Q: An arginine juts from a helix next to a patch of leucines and isoleucines on this target, a cyanobacterial isopropylmalate/homocitrate/citramalate synthase, or possibly one domain of it. How does a nanobody fit such a site?

The target sequence: MTASDPHNQHFLAPQSRYYGHFSAVNLAFNAQLQEFTRRVNILCDLETGGKITPQEAFEDIKQLWQQLSDRYQALGLSERADD

The starting nanobody: QVQLVESGGGLVQAGGSLRLSCAVSGRISSDAVMGWFRQAPGKEREFVATITWSGGNTLYADSVKGRFTISRDTAKNMVFLQMNSLKIEDTALYYCAVDEYAGGGLPRYDPFFDYWGQGTQVTVSS

A: Every structure and outcome here is a computational prediction, with no binding measurements behind it. Numbering is sequential along each chain, not by an antibody scheme.

That arginine, target R39, forms a salt bridge with D99 in the binder's CDR3 loop. From the same loop, Y109, P111 and F112 cover the hydrophobic patch of target I42, L43, L46 and I52, R108 pairs with target D60, and Y101 rests on target E35. Binder D31 in CDR1 and E44 in the framework pair with target R71 and K51. This design is the current lead.

Q: What do the binder substitutions D31E, G105F, F112H and Y115N do?

A: They are predicted to impair binding severely. No reliable pose emerges, so only the old contacts offer clues. F112 lies against target R39, I42 and L43, and the smaller, more polar histidine may suit that surface poorly. D31E also lengthens the partner of target R71, so the cause remains open.

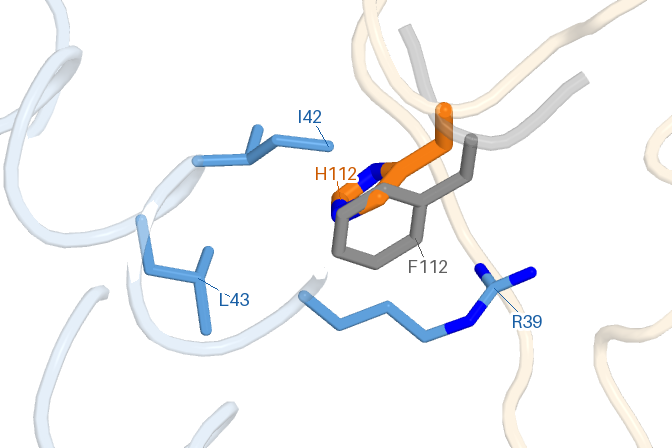
F112H beside target R39, I42 and L43, with the old side chain gray, the new one orange and target residues blue. Throughout, dashed lines are the polar contacts of just the one model drawn; the text goes by what most predictions agree on, which may be fewer bonds.

Q: How about Y101F, Y109I and Y115R?

A: Predicted affinity decreases sharply, and the model cannot place the nanobody with confidence. Y109 lies on target L43, L46 and I52 while hydrogen bonding to target D60. Isoleucine keeps the hydrophobicity but lacks the reach and the hydroxyl, which plausibly costs more than Y101F does at target E35.

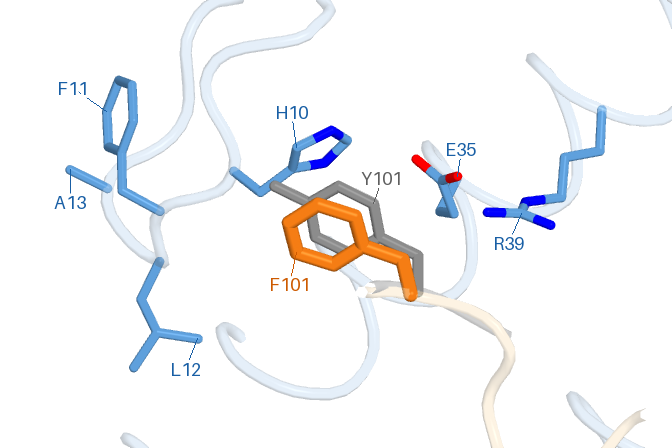
Y101F with target L12, E35 and R39.

Q: And Y101I, A102G, R108Y and D114G?

A: This mutant underperforms badly in silico, with no dependable pose. Tyrosine cannot replace the salt bridge from R108 to target D60. A102 and D114 only graze the target, but two new glycines could loosen CDR3.

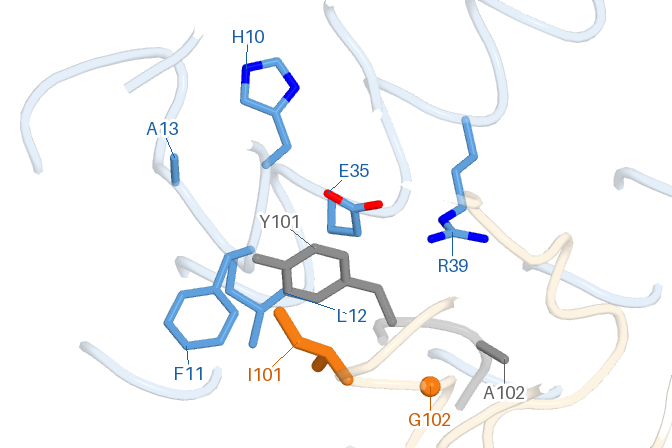
Y101I and A102G, overlaid on the earlier pose, with target L12, E35 and R39.

Q: What follows from D31G, Y109E, F112I and F113L?

A: They are expected to reduce affinity greatly, and the binding mode becomes uncertain. Both aromatic rings on the hydrophobic patch go, as does the acid that pairs with target R71. Glutamate at 109 would also bring a negative charge toward target D60.

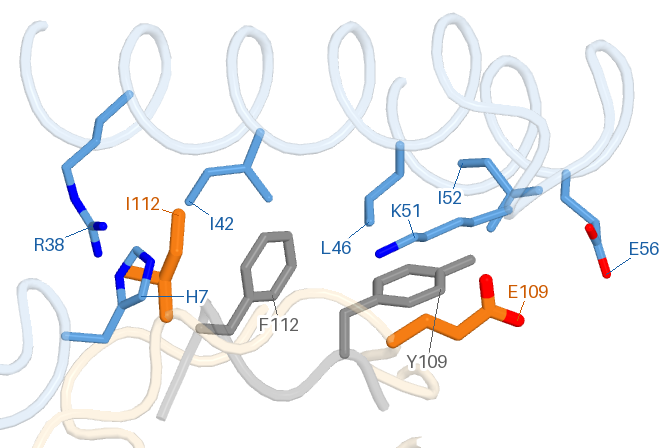
F112I and Y109E, overlaid on the earlier pose, with target I42, L46, I52 and E56.

Q: What about P111Y, F113R, D114N and Y115L?

A: Predicted affinity falls steeply, with no settled pose. P111 sits against target I42, where tyrosine may be too bulky. Binder F113 and Y115 make no consistent target contact, so any harm from replacing them might come through the loop's own shape.

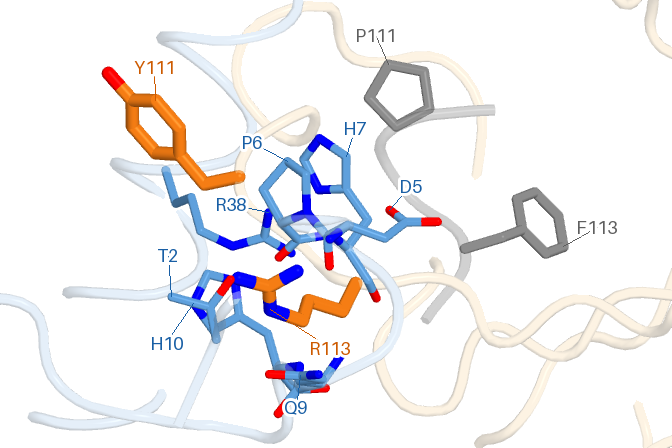
P111Y and F113R, overlaid on the earlier pose, with target H7, H10 and R38.

Q: How do Y101I, F113Q and D114T fare?

A: They are predicted to impair binding heavily, and the placement is unreliable. Of these residues only Y101 has a substantial contact, with target E35, so the contacts explain little. The base of CDR3 may need its original residues to support the loop.

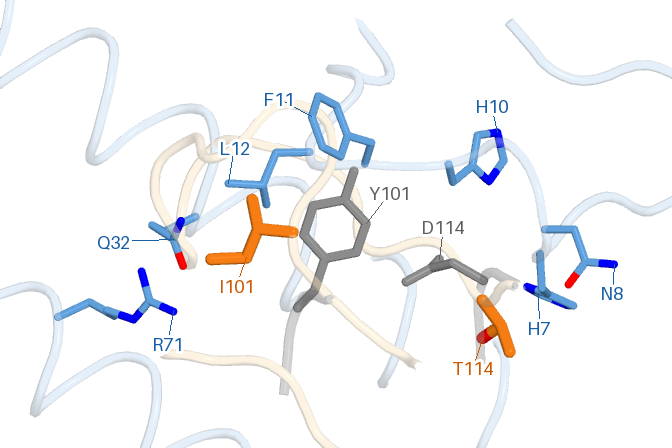
Y101I and D114T, overlaid on the earlier pose, with target H10, F11 and L12.

Q: What happens with Y101K, G105L and P111G?

A: The mutant is predicted to improve binding and becomes the current lead, carrying all three forward. Where G105 merely brushes target Q67, leucine settles against target Q63, L64 and Q67, adding hydrophobic contact. K101 still lies on target E35, now with a complementary charge, though no salt bridge is seen. G111 trades proline's contact with target I42 for a backbone hydrogen bond to target R38. The added packing is an attractive explanation, but it is not tested alone.

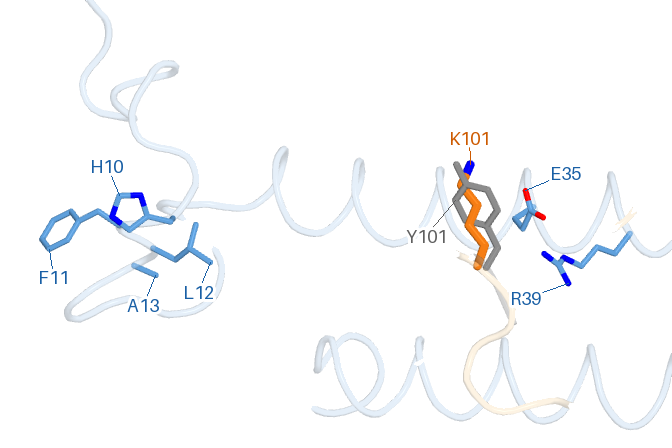
Y101K with target L12, E35 and R39.

Q: From that lead, what do G103R, Y109F and F112L give?

A: A large decrease in predicted affinity, and no trustworthy pose. Phenylalanine at 109 lacks the hydroxyl for bonding to target D60, and leucine at 112 offers the patch less surface. Arginine may also crowd the spot where G103 skims target Q67.

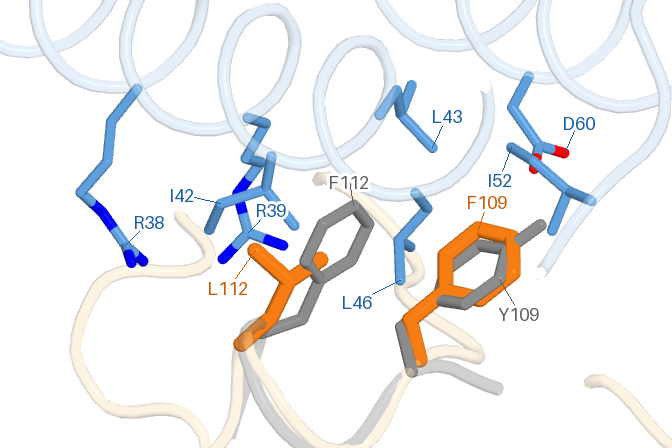
Y109F and F112L with target R39, I42, L43, L46, I52 and D60.

Q: And D99P, L105I, R108E and Y109E?

A: These are expected to reduce affinity drastically, leaving the pose unresolved. The charged partners of target R39 and D60 are both lost. Two new glutamates would face target D60 and nearby E56, so repulsion is a likely contributor.

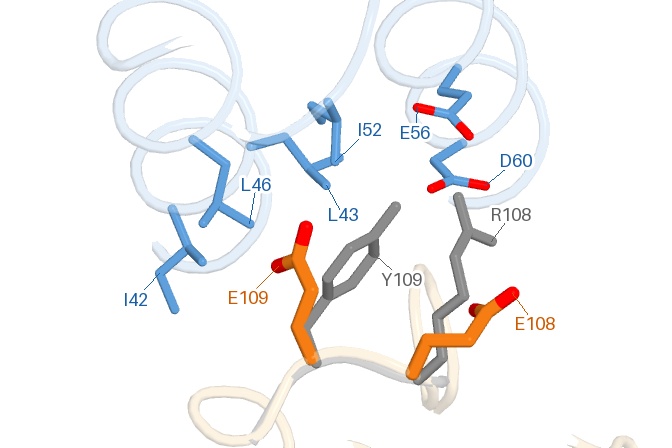
Y109E and R108E, overlaid on the earlier pose, with target L43, L46, E56 and D60.

Q: What is the effect of D99E, G103L, G111R and F112I?

A: The mutant falls far below the current lead in silico and finds no convincing pose. D99E keeps the charge but may overshoot target R39. G111R puts a positive charge where the backbone bonds to target R38, and F112I removes a ring from the patch. Any of these could contribute.

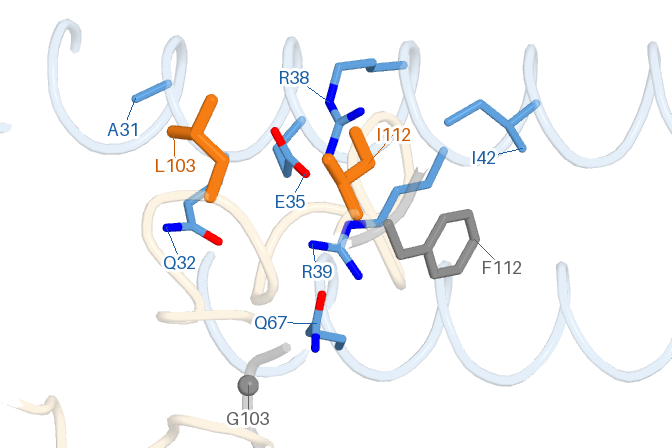
G103L and F112I, overlaid on the earlier pose, with target R39, I42 and Q67.

Q: How about K101D, G111I and F112E?

A: They are predicted to impair binding severely, with no clear docking position. K101D sets an acid next to target E35, while F112E puts a charge against target I42 and L43. Glutamate might seem to suit neighboring R39, but burying it beside hydrocarbon is probably costly.

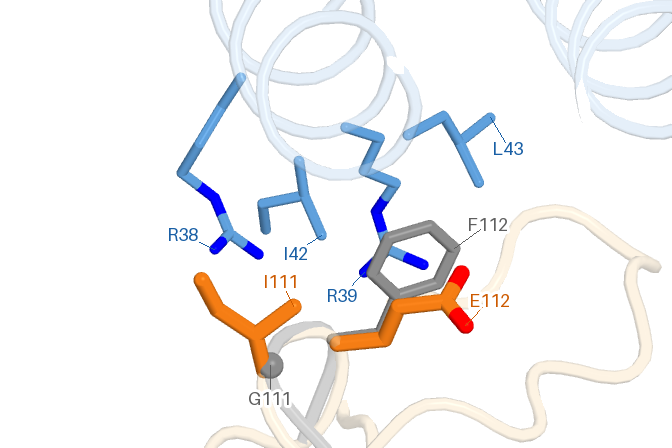
F112E and G111I, overlaid on the earlier pose, with target R38, R39, I42 and L43.

Q: What comes of S29F, P107S, D110E and G111E?

A: Predicted affinity increases, and all four pass into the current lead. E111 gives up glycine's backbone bond to target R38 and lies on target I42 and L46, presumably using the hydrocarbon part of its side chain. Binder R108 gains a salt bridge to target E56. Positions 29, 107 and 110 stay out of steady contact, although the last two might adjust the loop around R108. No single substitution can take the credit.

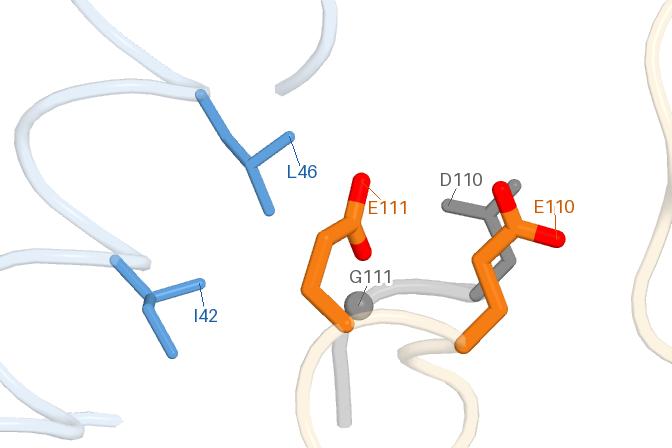
G111E and D110E with target I42 and L46.

Q: What do D31L, D99I, K101M and Y109Q do to this lead?

A: They are expected to reduce affinity greatly, and no pose is well supported. D31 no longer holds a steady target contact, so the others are likelier causes. Isoleucine cannot form a salt bridge with target R39, methionine offers target E35 no charge, and glutamine lacks the broad ring that covers target L43, L46 and I52.

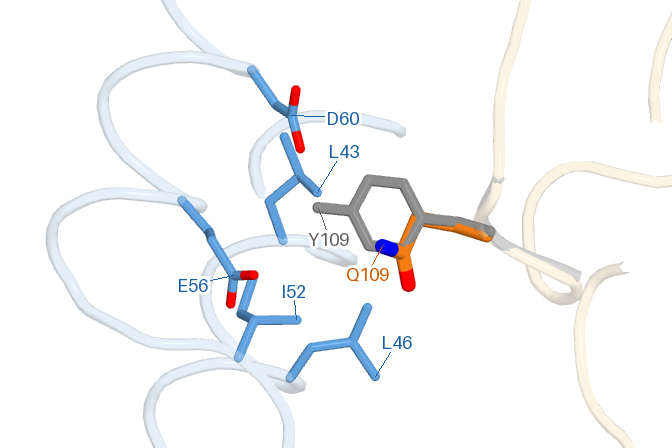
Y109Q, overlaid on the earlier pose, with target L43, L46, I52 and D60.

Q: And K101F, R108H and E111G?

A: This mutant underperforms by a wide margin in silico. K101 lies on target E35 and has a backbone hydrogen bond to target R39, whereas phenylalanine only grazes them. The shorter, mostly neutral H108 loses the salt bridges to target E56 and D60, and G111 keeps just a trace of contact with target I42. Glycine at 111 appears in an earlier gain, so the other two are stronger suspects.

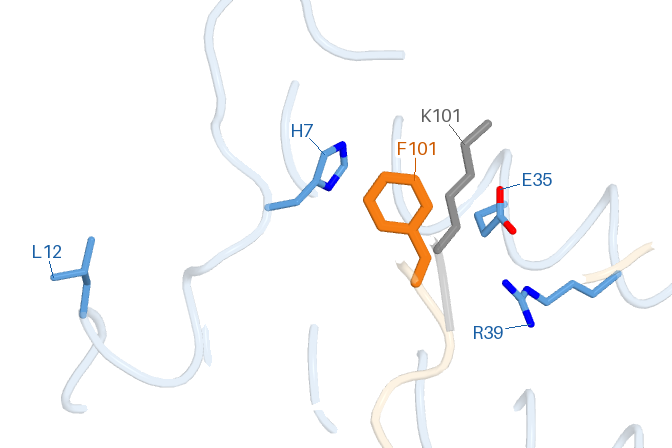
K101F with target L12, E35 and R39.

Q: What about F29N, K101R and A102D?

A: Predicted affinity decreases markedly. R101 gains a salt bridge to target E35, but it comes close to the like charge of target R38 and loses the backbone bond to target R39. D102 loses alanine's backbone hydrogen bond to target Q67, and binder L105 slips off target L64. Position 29 stays clear of the target. A new salt bridge, it seems, need not pay for disturbing its neighbors.

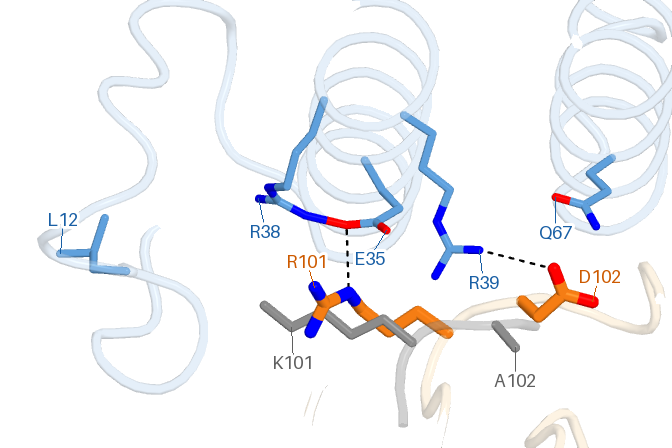
K101R and A102D with target E35, R38, R39 and Q67.

Q: How do D99E, A102R, E111P and F112A turn out?

A: They are predicted to impair binding substantially, with no credible pose. Alanine at 112 strips away most of the side chain covering target R39, I42 and L43. A102R adds bulk and positive charge near target R39, whose partner at 99 is also lengthened.

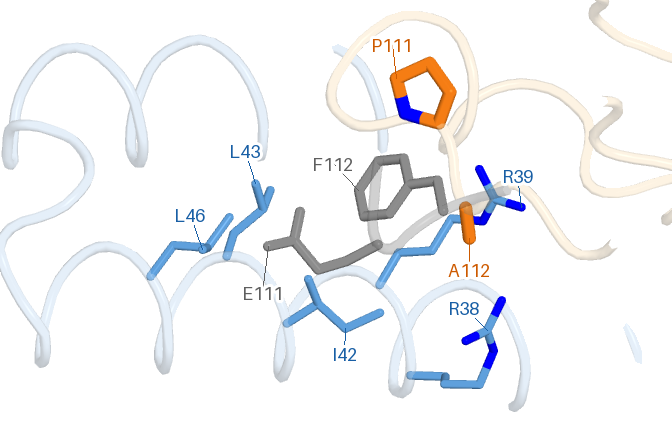
F112A and E111P, overlaid on the earlier pose, with target R39, I42, L43 and L46.

Q: What do I28T, F29S, L105I and E111P do?

A: The mutant underperforms in silico, though less dramatically. I105 keeps target Q63 and Q67 but misses L64, perhaps because isoleucine branches nearer the backbone. P111 retains target I42 but loses L46, and binder G103 loses a backbone hydrogen bond to target Q67. Neither CDR1 position has a steady target contact before or after.

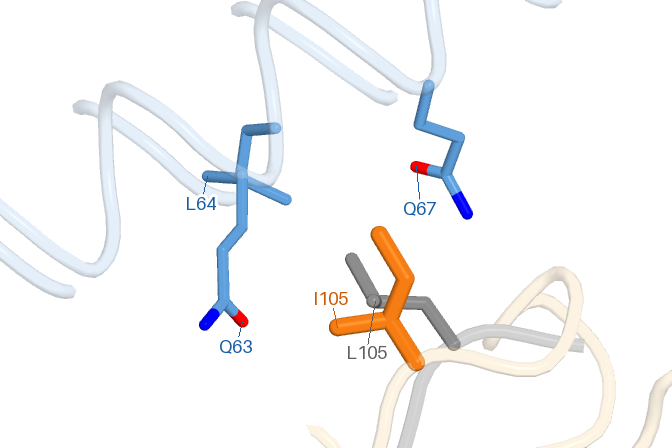
L105I with target Q63, L64 and Q67.

Q: Which design is best overall?

A: The current lead, which differs from the start by S29F, Y101K, G105L, P107S, D110E and P111E. It far outperforms the starting nanobody in silico, with a confidently modelled interface carried by CDR3.

Its sequence: QVQLVESGGGLVQAGGSLRLSCAVSGRIFSDAVMGWFRQAPGKEREFVATITWSGGNTLYADSVKGRFTISRDTAKNMVFLQMNSLKIEDTALYYCAVDEKAGGLLSRYEEFFDYWGQGTQVTVSS

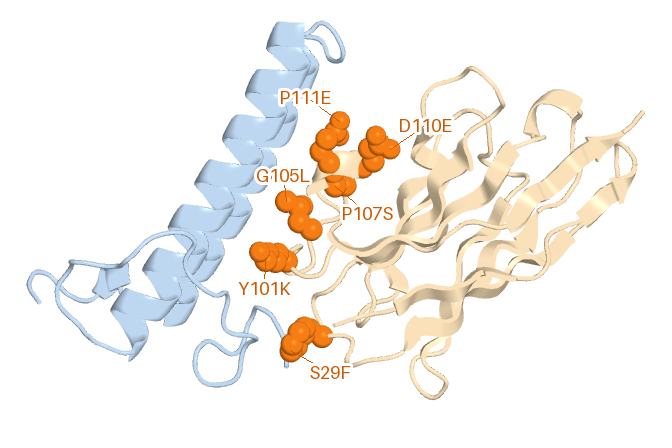
The whole final complex, with the target pale blue, the binder pale orange and side chains that differ from the start as orange spheres.

Q: So what does this target want from a binder?

A: The predictions favor aromatic rings on the hydrophobic patch: Y109 over target L43, L46 and I52, with a hydrogen bond to D60, and F112 over target R39, I42 and L43. Around them they favor matched charges, with D99 facing target R39 and R108 facing target E56 and D60. Every mutant altering one of these four binder positions fares much worse, though always with other substitutions present.

At the edges, they favor lysine at 101 along target E35, leucine at 105 reaching target L64, and glutamate at 111 across target I42 and L46. Small residues at 102 and 103 appear to let the backbone bond to target Q67.

They disfavor acids facing target E35, E56 or D60, added positive charge near target R38, and smaller or polar replacements for the two rings. Binder positions 113 to 115 also warrant caution, since they hardly meet the target yet change only in mutants with large predicted losses.